# Exploring a minibinder interface on ribosomal protein bL9

The binder covers a mixed surface of helix, loop and strand, where charged side chains lie beside nonpolar ones. This surface belongs to large ribosomal subunit protein bL9 from Actinomycetota; the sequence shown may be one domain of it.

Target sequence: MSAKLILTEDIAGLGYKGEVVEVAPGYARNYLIPRNKAVKATPRAIAHVQALKQAKLAEFLRLKSDAEQIATKLVGKMVVIAARASEAGNLYGSVGAKDVVEAVRRDTGFNLEEQHVVLETPIRQVGTFPITISPHEEVQFPITVDVYPAEEQ

Starting binder, 74 residues: SPGLSPGEKLALIIQALRDFIANFLDSAESHVEVYLEEESDESEEARLRKLMRQIRDAFERNLKRFRYRVKKVL

Co-folded model of the target and the binder:
Amino acid sequence: MSAKLILTEDIAGLGYKGEVVEVAPGYARNYLIPRNKAVKATPRAIAHVQALKQAKLAEFLRLKSDAEQIATKLVGKMVVIAARASEAGNLYGSVGAKDVVEAVRRDTGFNLEEQHVVLETPIRQVGTFPITISPHEEVQFPITVDVYPAEEQ
Amino acid sequence: SPGLSPGEKLALIIQALRDFIANFLDSAESHVEVYLEEESDESEEARLRKLMRQIRDAFERNLKRFRYRVKKVL
Repeated sequence: MSAKLILTEDIAGLGYKGEVVEVAPGYARNYLIPRNKAVKATPRAIAHVQALKQAKLAEFLRLKSDAEQIATKLVGKMVVIAARASEAGNLYGSVGAKDVVEAVRRDTGFNLEEQHVVLETPIRQVGTFPITISPHEEVQFPITVDVYPAEEQ
Repeated sequence: SPGLSPGEKLALIIQALRDFIANFLDSAESHVEVYLEEESDESEEARLRKLMRQIRDAFERNLKRFRYRVKKVL
């Protein structure tokens, strides 16, 4: 006779977290349950796990929808940055994710988070650079950052 | 690239002007959109003064970029 359990973590060869599995009763009693790797698959436990899954999915989709609205407002926009540069166009400093966020706010009024700017290496030259903004793991869109030499006074 | 004809230089300057106008208007419209959607405890006058300053600053930034692009052509 098998035991019905809900897994509380992913277990290779058995199943994913939240799945109902049937296992040998000794395996359930002596390993899975005592180590908090599974619980009995009672109707109440199943209902609780499904509620948690639906809440997590709803939050993921809500955050995705919020990110898609950000994309609608910002996709393809150009923001401009004046930076001190040599005659050859090399920046004395650099333009990083923080500078991009500030430029977006300055040029559009929209507030981004630094962590949403995908910038693997800082910009070190005058020029026009496509920059990816990713406010959600399933939402990415480009903006253009134009860096030109600042005037000295 | 120093061998640009006068016609080619003019075409680049006109393109820089088109980009300046488009970018400025896009920036101004974005600020207006944020202004209309934003909730604030500030007075209407303070909010409008801030918006006007943001639009003026957007114009100034895009004008400086335009001047740089013209300088590069000439």

All structures and effects on binding here are computed predictions, not measurements.

At the start, binder helix 1 lies along target residues R106 to G109 and reaches target K73 and K77. Binder helix 2 meets target R106 and D107, along with the target's strand residues V80, D146, Y148 and P149. Each trial makes replacements in the parent, the best design so far. Residues belong to the binder unless marked as the target's.

## Trial 1: Q54E

Q: Does Q54E leave the predicted affinity intact?

A: Yes, predicted affinity is about the same. Neither glutamine nor glutamate at this helix 2 position keeps a contact with the target. Elsewhere, S30 trades its hydrogen bond to target K77 for one to the backbone of target T108, and V34 gains contact with target F110. The parent stays.

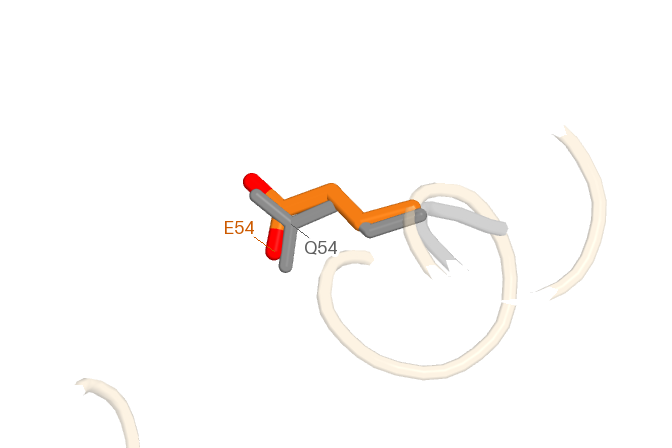
Q54E, with no target residue near enough to draw; close-ups show the old side chain in gray, the new in orange and target residues in blue. These views use one predicted model apiece and draw its polar contacts as dashes; some don't hold up in repeat predictions, and the text doesn't count them.

## Trial 2: E37T

Q: Would the binder be expected to bind better or worse after E37T?

A: Neither; predicted binding is similar. E37, on helix 1, forms a salt bridge with target K73, whereas threonine has no lasting contact. That bridge appears dispensable here. The parent is unchanged.

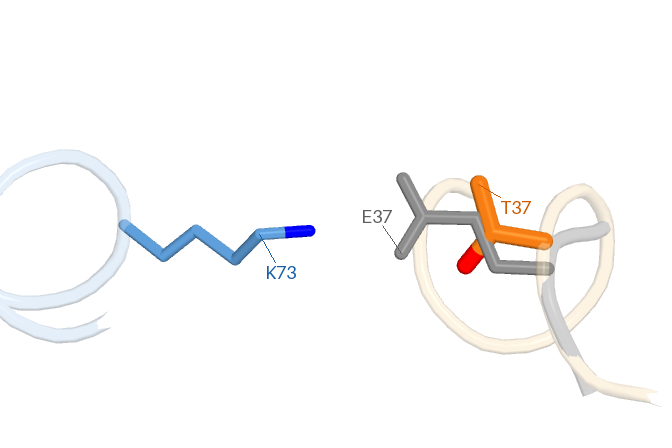
E37T beside target K73.

## Trial 3: V34A

Q: What does V34A do to the modelled strength of the complex?

A: It greatly weakens the modelled complex. V34, on helix 1, rests against G109 in a target loop. The alanine variant cannot be placed reliably, so its contacts are unknown. A lone methyl group may cover too little of the loop while offering nothing in exchange. V34 stays.

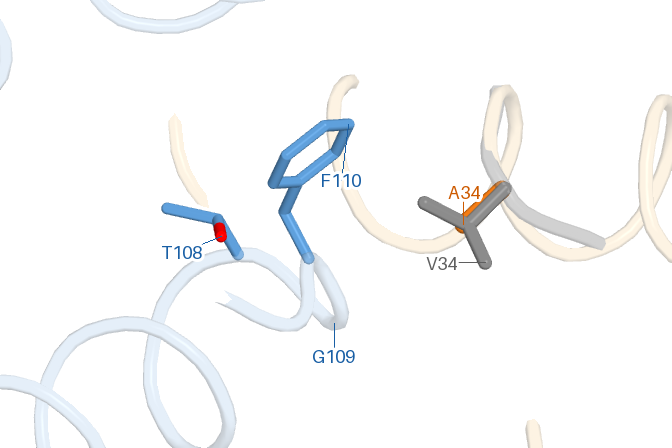
V34A laid onto the parent's pose, with target T108, G109 and F110.

## Trial 4: Q15E and H31L

Q: How do Q15E and H31L change predicted binding?

A: Together they boost predicted binding. Both sit on helix 1, where position 15 has no stable target contact before or after. Leucine at 31 gives up histidine's hydrogen bond to the backbone of target R106 but still lies against target D107 and T108.

Nearby, N23 gains contact with target M78, and E33 with target K73. S30 switches its hydrogen bond from target K77 to the backbone of target T108, and D26 stops packing against target K77. A nonpolar side chain at 31 may seat the helix better, though neither replacement is tested alone. Both are carried into the new parent.

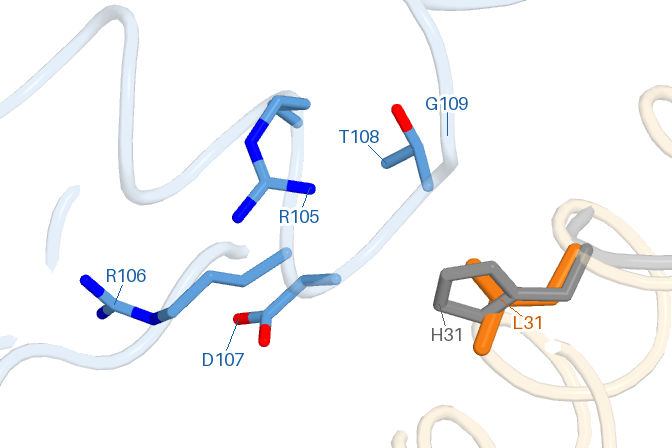
H31L with target residues R105 to G109.

## Trial 5: E37A and R65T

Q: Is the version with E37A and R65T predicted to bind better than the parent?

A: No, it is predicted to be a far poorer binder. On helix 2, R65 stretches across target M78, V80, D146 and Y148 and pairs its charge with that aspartate. The shorter threonine reaches only target V80 and Y148, while R61 and Y68 lose contacts with that tyrosine. A37 loses the bridge to target K73. Since E37T was tolerated earlier, R65T is the likelier cause, though it is not isolated. Neither is kept.

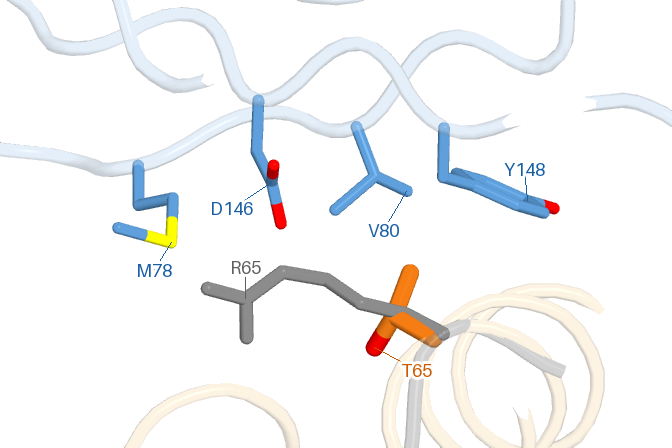
R65T with target M78, V80, D146 and Y148.

## Trial 6: R65E

Q: Does R65E compromise predicted binding?

A: Yes, predicted binding is compromised. Glutamate still touches target V80, D146 and Y148, but loses target M78 and puts a negative charge beside target D146. Turning a salt bridge into a repulsion plausibly explains the decline. R65 stays.

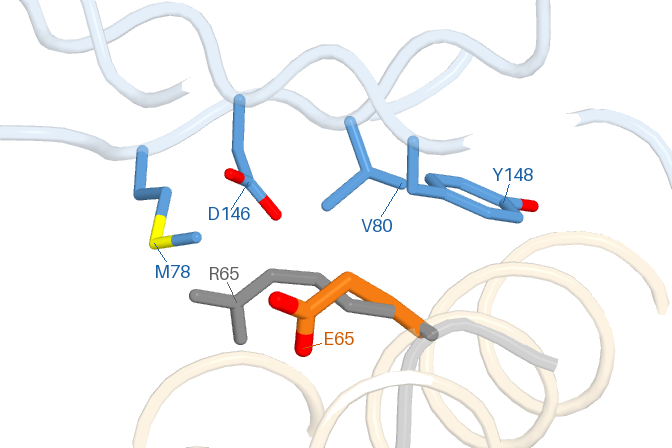
R65E with target M78, V80, D146 and Y148.

## Trial 7: N23H and R67L

Q: Do N23H and R67L leave the computed affinity intact?

A: Yes, computed affinity holds. On helix 1, H23 keeps asparagine's contact with target M78 and adds a hydrogen bond to its backbone. On helix 2, L67 loses arginine's salt bridge to target E151, and Y68 parts from target V126. The gain and losses may cancel, or each may matter little. The parent stays.

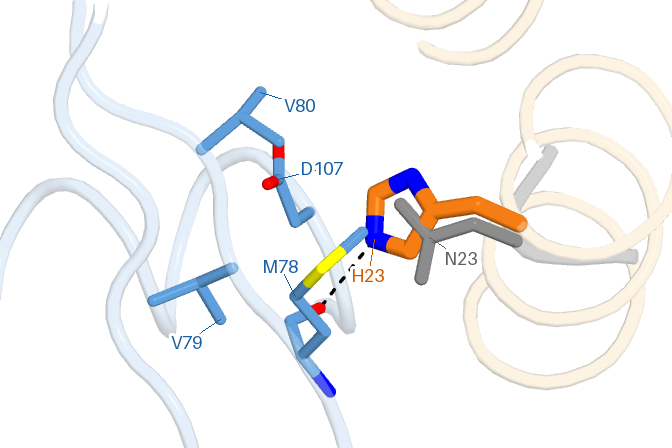
N23H with target M78, V79, V80 and D107.

## Trial 8: S30A and R65M

Q: Would predicted binding be better or worse after S30A and R65M?

A: Much worse, by prediction. On helix 1, A30 still touches target T108 but lacks the hydroxyl that bonded to its backbone. M65 lies against target V80, D146 and Y148, without the salt bridge or the contact with target M78. D26 also loses its bridge to target K77. Packing alone seems a poor substitute for these polar links, but the two effects cannot be separated. Both replacements are dropped.

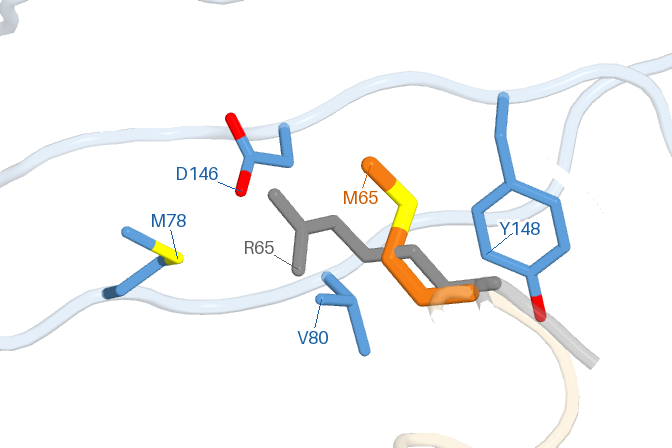
R65M with target M78, V80, D146 and Y148.

## Trial 9: E33D and Y68K

Q: What do E33D and Y68K do to the computed strength of the complex?

A: They sharply lower its computed strength. In the parent, E33 on helix 1 forms a salt bridge with target K73, and Y68 on helix 2 nestles against target V126, Y148 and P149. The variant has no dependable bound arrangement. Aspartate has less reach, and lysine swaps a ring for a charge on a largely nonpolar patch; either could contribute. Neither is kept.

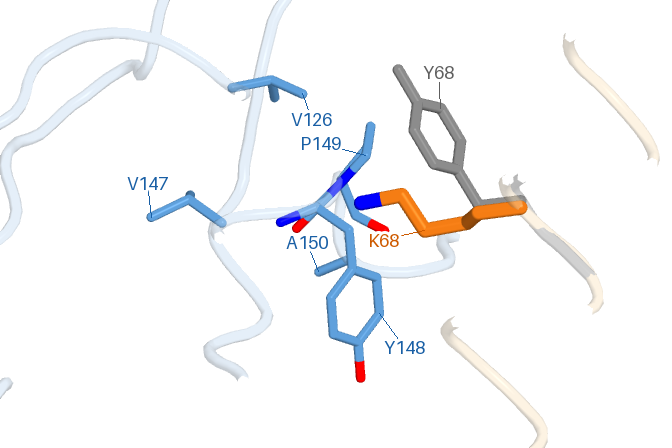
Y68K laid onto the parent's pose, near target V126, Y148 and P149.

## Trial 10: R61H

Q: How does R61H change predicted binding?

A: It erodes predicted binding. R61, on helix 2, forms a salt bridge with target D107, a hydrogen bond to the backbone of target R106 and a backbone hydrogen bond with target Y148. Histidine touches and hydrogen-bonds only target R106. Contacts with target M78 and V126 also fall away elsewhere. Arginine's network apparently outweighs the cost of sitting near the positive target R106. R61 stays.

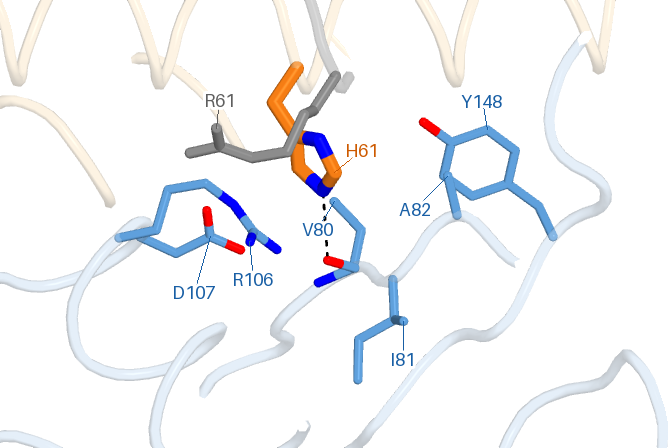
R61H with target residues including V80, R106, D107 and Y148.

## Trial 11: V32I

Q: Is the V32I version expected to be a better binder than the parent?

A: No, they are predicted to be on par. Neither side chain at this helix 1 position engages the target consistently, so the extra carbon probably has little to act on. E33 loses its packing against target K73 at no evident cost. The parent stays.

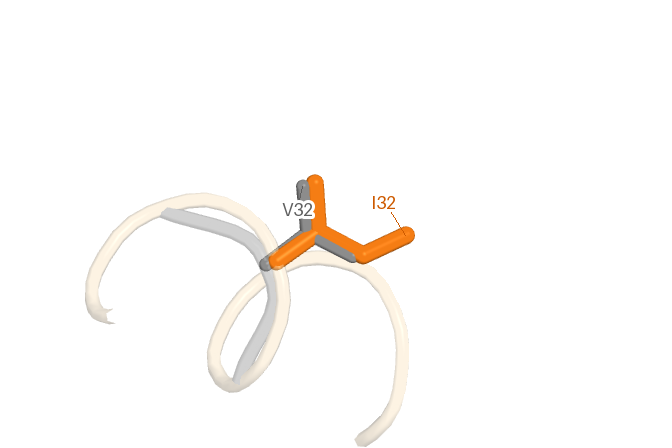
V32I, with no target residue close enough to draw.

## Trial 12: Y68L

Q: Does Y68L compromise modelled binding?

A: Yes, modelled binding suffers badly. Tyrosine spans target V126, Y148 and P149, whereas leucine reaches only target Y148. R61 and K64 also lose contacts with target Y148, and R65 with target M78. Being nonpolar seems insufficient here: a broad ring may both cover the patch and steady helix 2. Y68 stays.

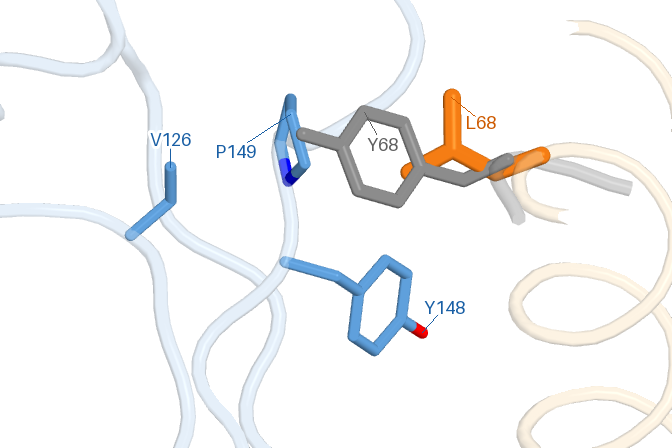
Y68L with target V126, Y148 and P149.

## Trial 13: E37M and K64F

Q: Do E37M and K64F leave the predicted affinity intact?

A: No, predicted affinity drops. M37 gives up the salt bridge to target K73. On helix 2, F64 touches target Y148 as lysine did, but Y68 loses contact with target V126 and Y148. The new ring may disturb Y68, although the paired replacements leave the cause open. Neither is carried forward.

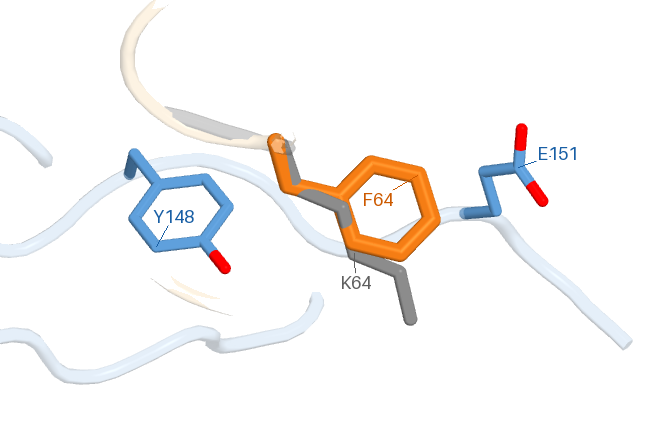
K64F with target Y148 and E151.

## Trial 14: S30D and L31E

Q: Would the binder be expected to bind better or worse after S30D and L31E?

A: Far worse, the prediction suggests. In the parent, S30 hydrogen-bonds to the backbone of target T108, and L31 covers target D107 and T108. No trustworthy placement emerges for the variant. Two carboxylates here could be costly to strip of water and could repel target D107. The parent stays.

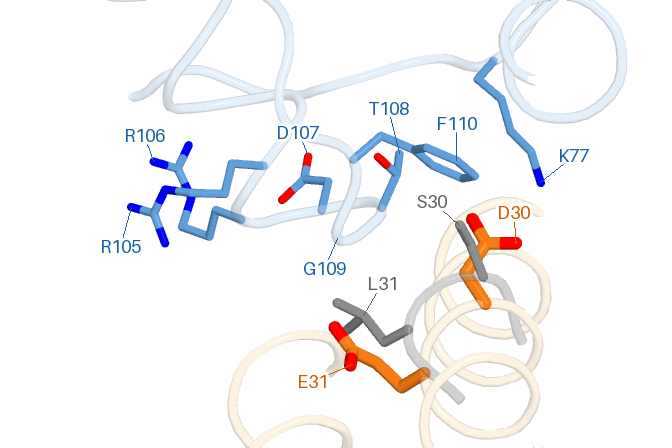
S30D and L31E laid onto the parent's pose, with target K77 and R105 to F110.

## Trial 15: N62H

Q: What does N62H do to the modelled strength of the complex?

A: It strengthens the modelled complex. N62, on helix 2, only grazes target V80. Histidine settles against that valine and hydrogen-bonds to target D107, while D26 regains packing against target K77. A flat ring with polar nitrogens seems well suited to a spot between a nonpolar residue and an acidic one. N62H is carried into the new parent.

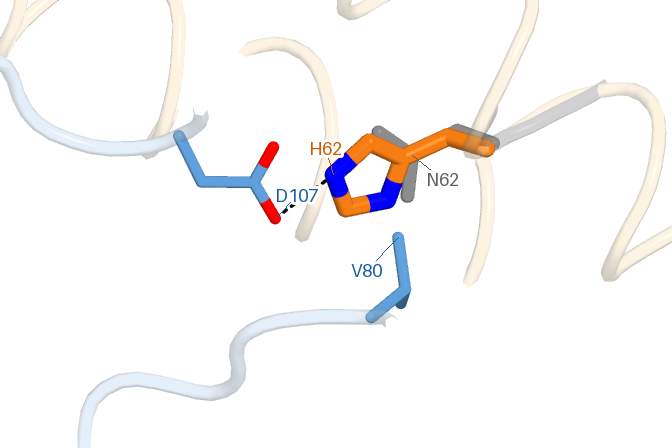
N62H with target V80 and D107.

## Trial 16: V34S and Y68W

Q: Briefly, how do V34S and Y68W change predicted binding?

A: They leave predicted binding about as it is. W68 covers target V126, Y148 and P149 just as tyrosine does, consistent with a preference for aromatic rings. S34 keeps contact with target G109, loses target F110 and adds a hydrogen bond to the backbone of target T108. E33 loses its salt bridge to target K73. The parent stays.

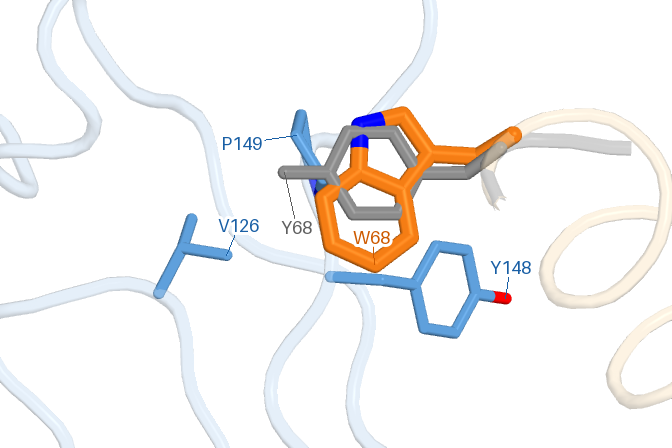
Y68W with target V126, Y148 and P149.

## Trial 17: V34S

Q: Is the version with V34S alone predicted to bind better than the parent?

A: No, their predicted binding is on par. Serine again exchanges contact with target F110 for a hydrogen bond to the backbone of target T108, and E33 again loses its bridge. The new bond may repay the lost packing, which alanine's side chain could not do, although V34A was tried in an earlier parent. Comparison with trial 16 also suggests that Y68W is roughly neutral. V34 stays.

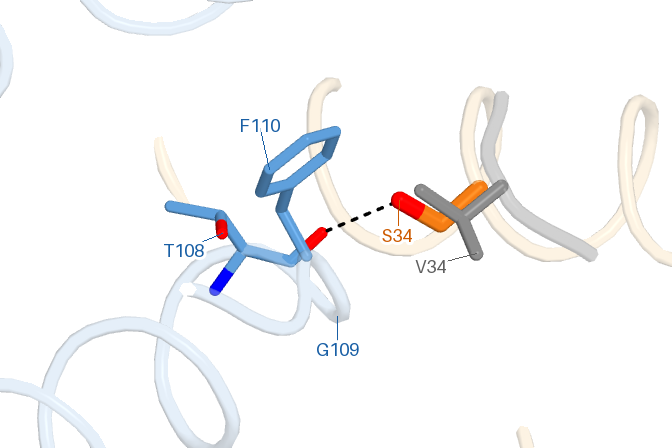
V34S with target T108, G109 and F110.

## Trial 18: N23Y and D26E

Q: Do N23Y and D26E compromise computed binding?

A: No, computed binding is intact. Y23 touches target M78 as asparagine does. One turn along helix 1, E26 preserves aspartate's packing and salt bridge with target K77. Both positions seem to have room for a larger side chain doing the same job. The parent is unchanged.

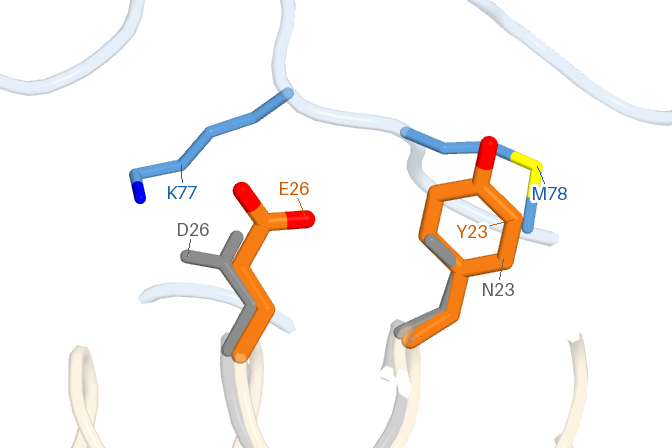
N23Y and D26E with target K77 and M78.

## The overall best design

The best design comes from trial 15 and carries Q15E, H31L and N62H. It is predicted to bind far better than the starting binder, and its interface is modelled with confidence.

Final sequence: SPGLSPGEKLALIIEALRDFIANFLDSAESLVEVYLEEESDESEEARLRKLMRQIRDAFERHLKRFRYRVKKVL

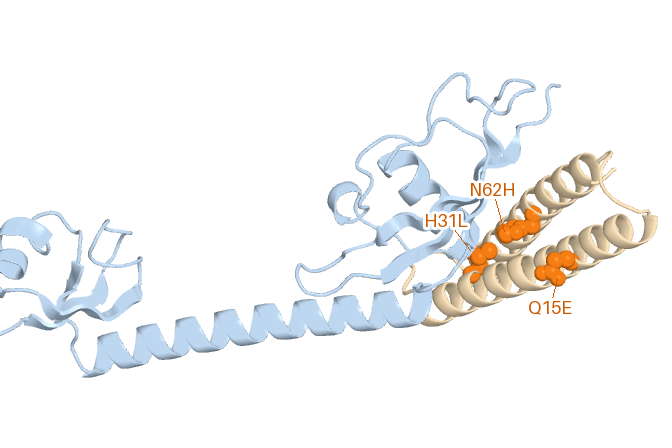
The final complex, with the target in pale blue, the binder in pale orange and side chains that differ from the start as orange spheres.

## What this target wants from a binder

On helix 2, the predictions favor arginine at 61 and 65, long enough to pack against the surface while pairing with target D107 and D146, respectively. They favor histidine at 62, between target V80 and D107, and a large aromatic side chain at 68, tyrosine or tryptophan, over target V126, Y148 and P149.

On helix 1, they favor a close, uncharged fit along target D107 to F110. Serine at 30 and leucine at 31 suit this stretch, though that evidence comes from paired replacements. Position 34 accepts valine for packing or serine for a hydrogen bond. The tested changes at 23, 26, 32, 54 and 67 make little difference, as does threonine at 37.

The predictions argue against alanine at 34, histidine at 61, glutamate at 65 and leucine at 68. With less certainty, because each came with another replacement, they also disfavor acidic side chains at 30 and 31, phenylalanine at 64, threonine or methionine at 65, and lysine at 68.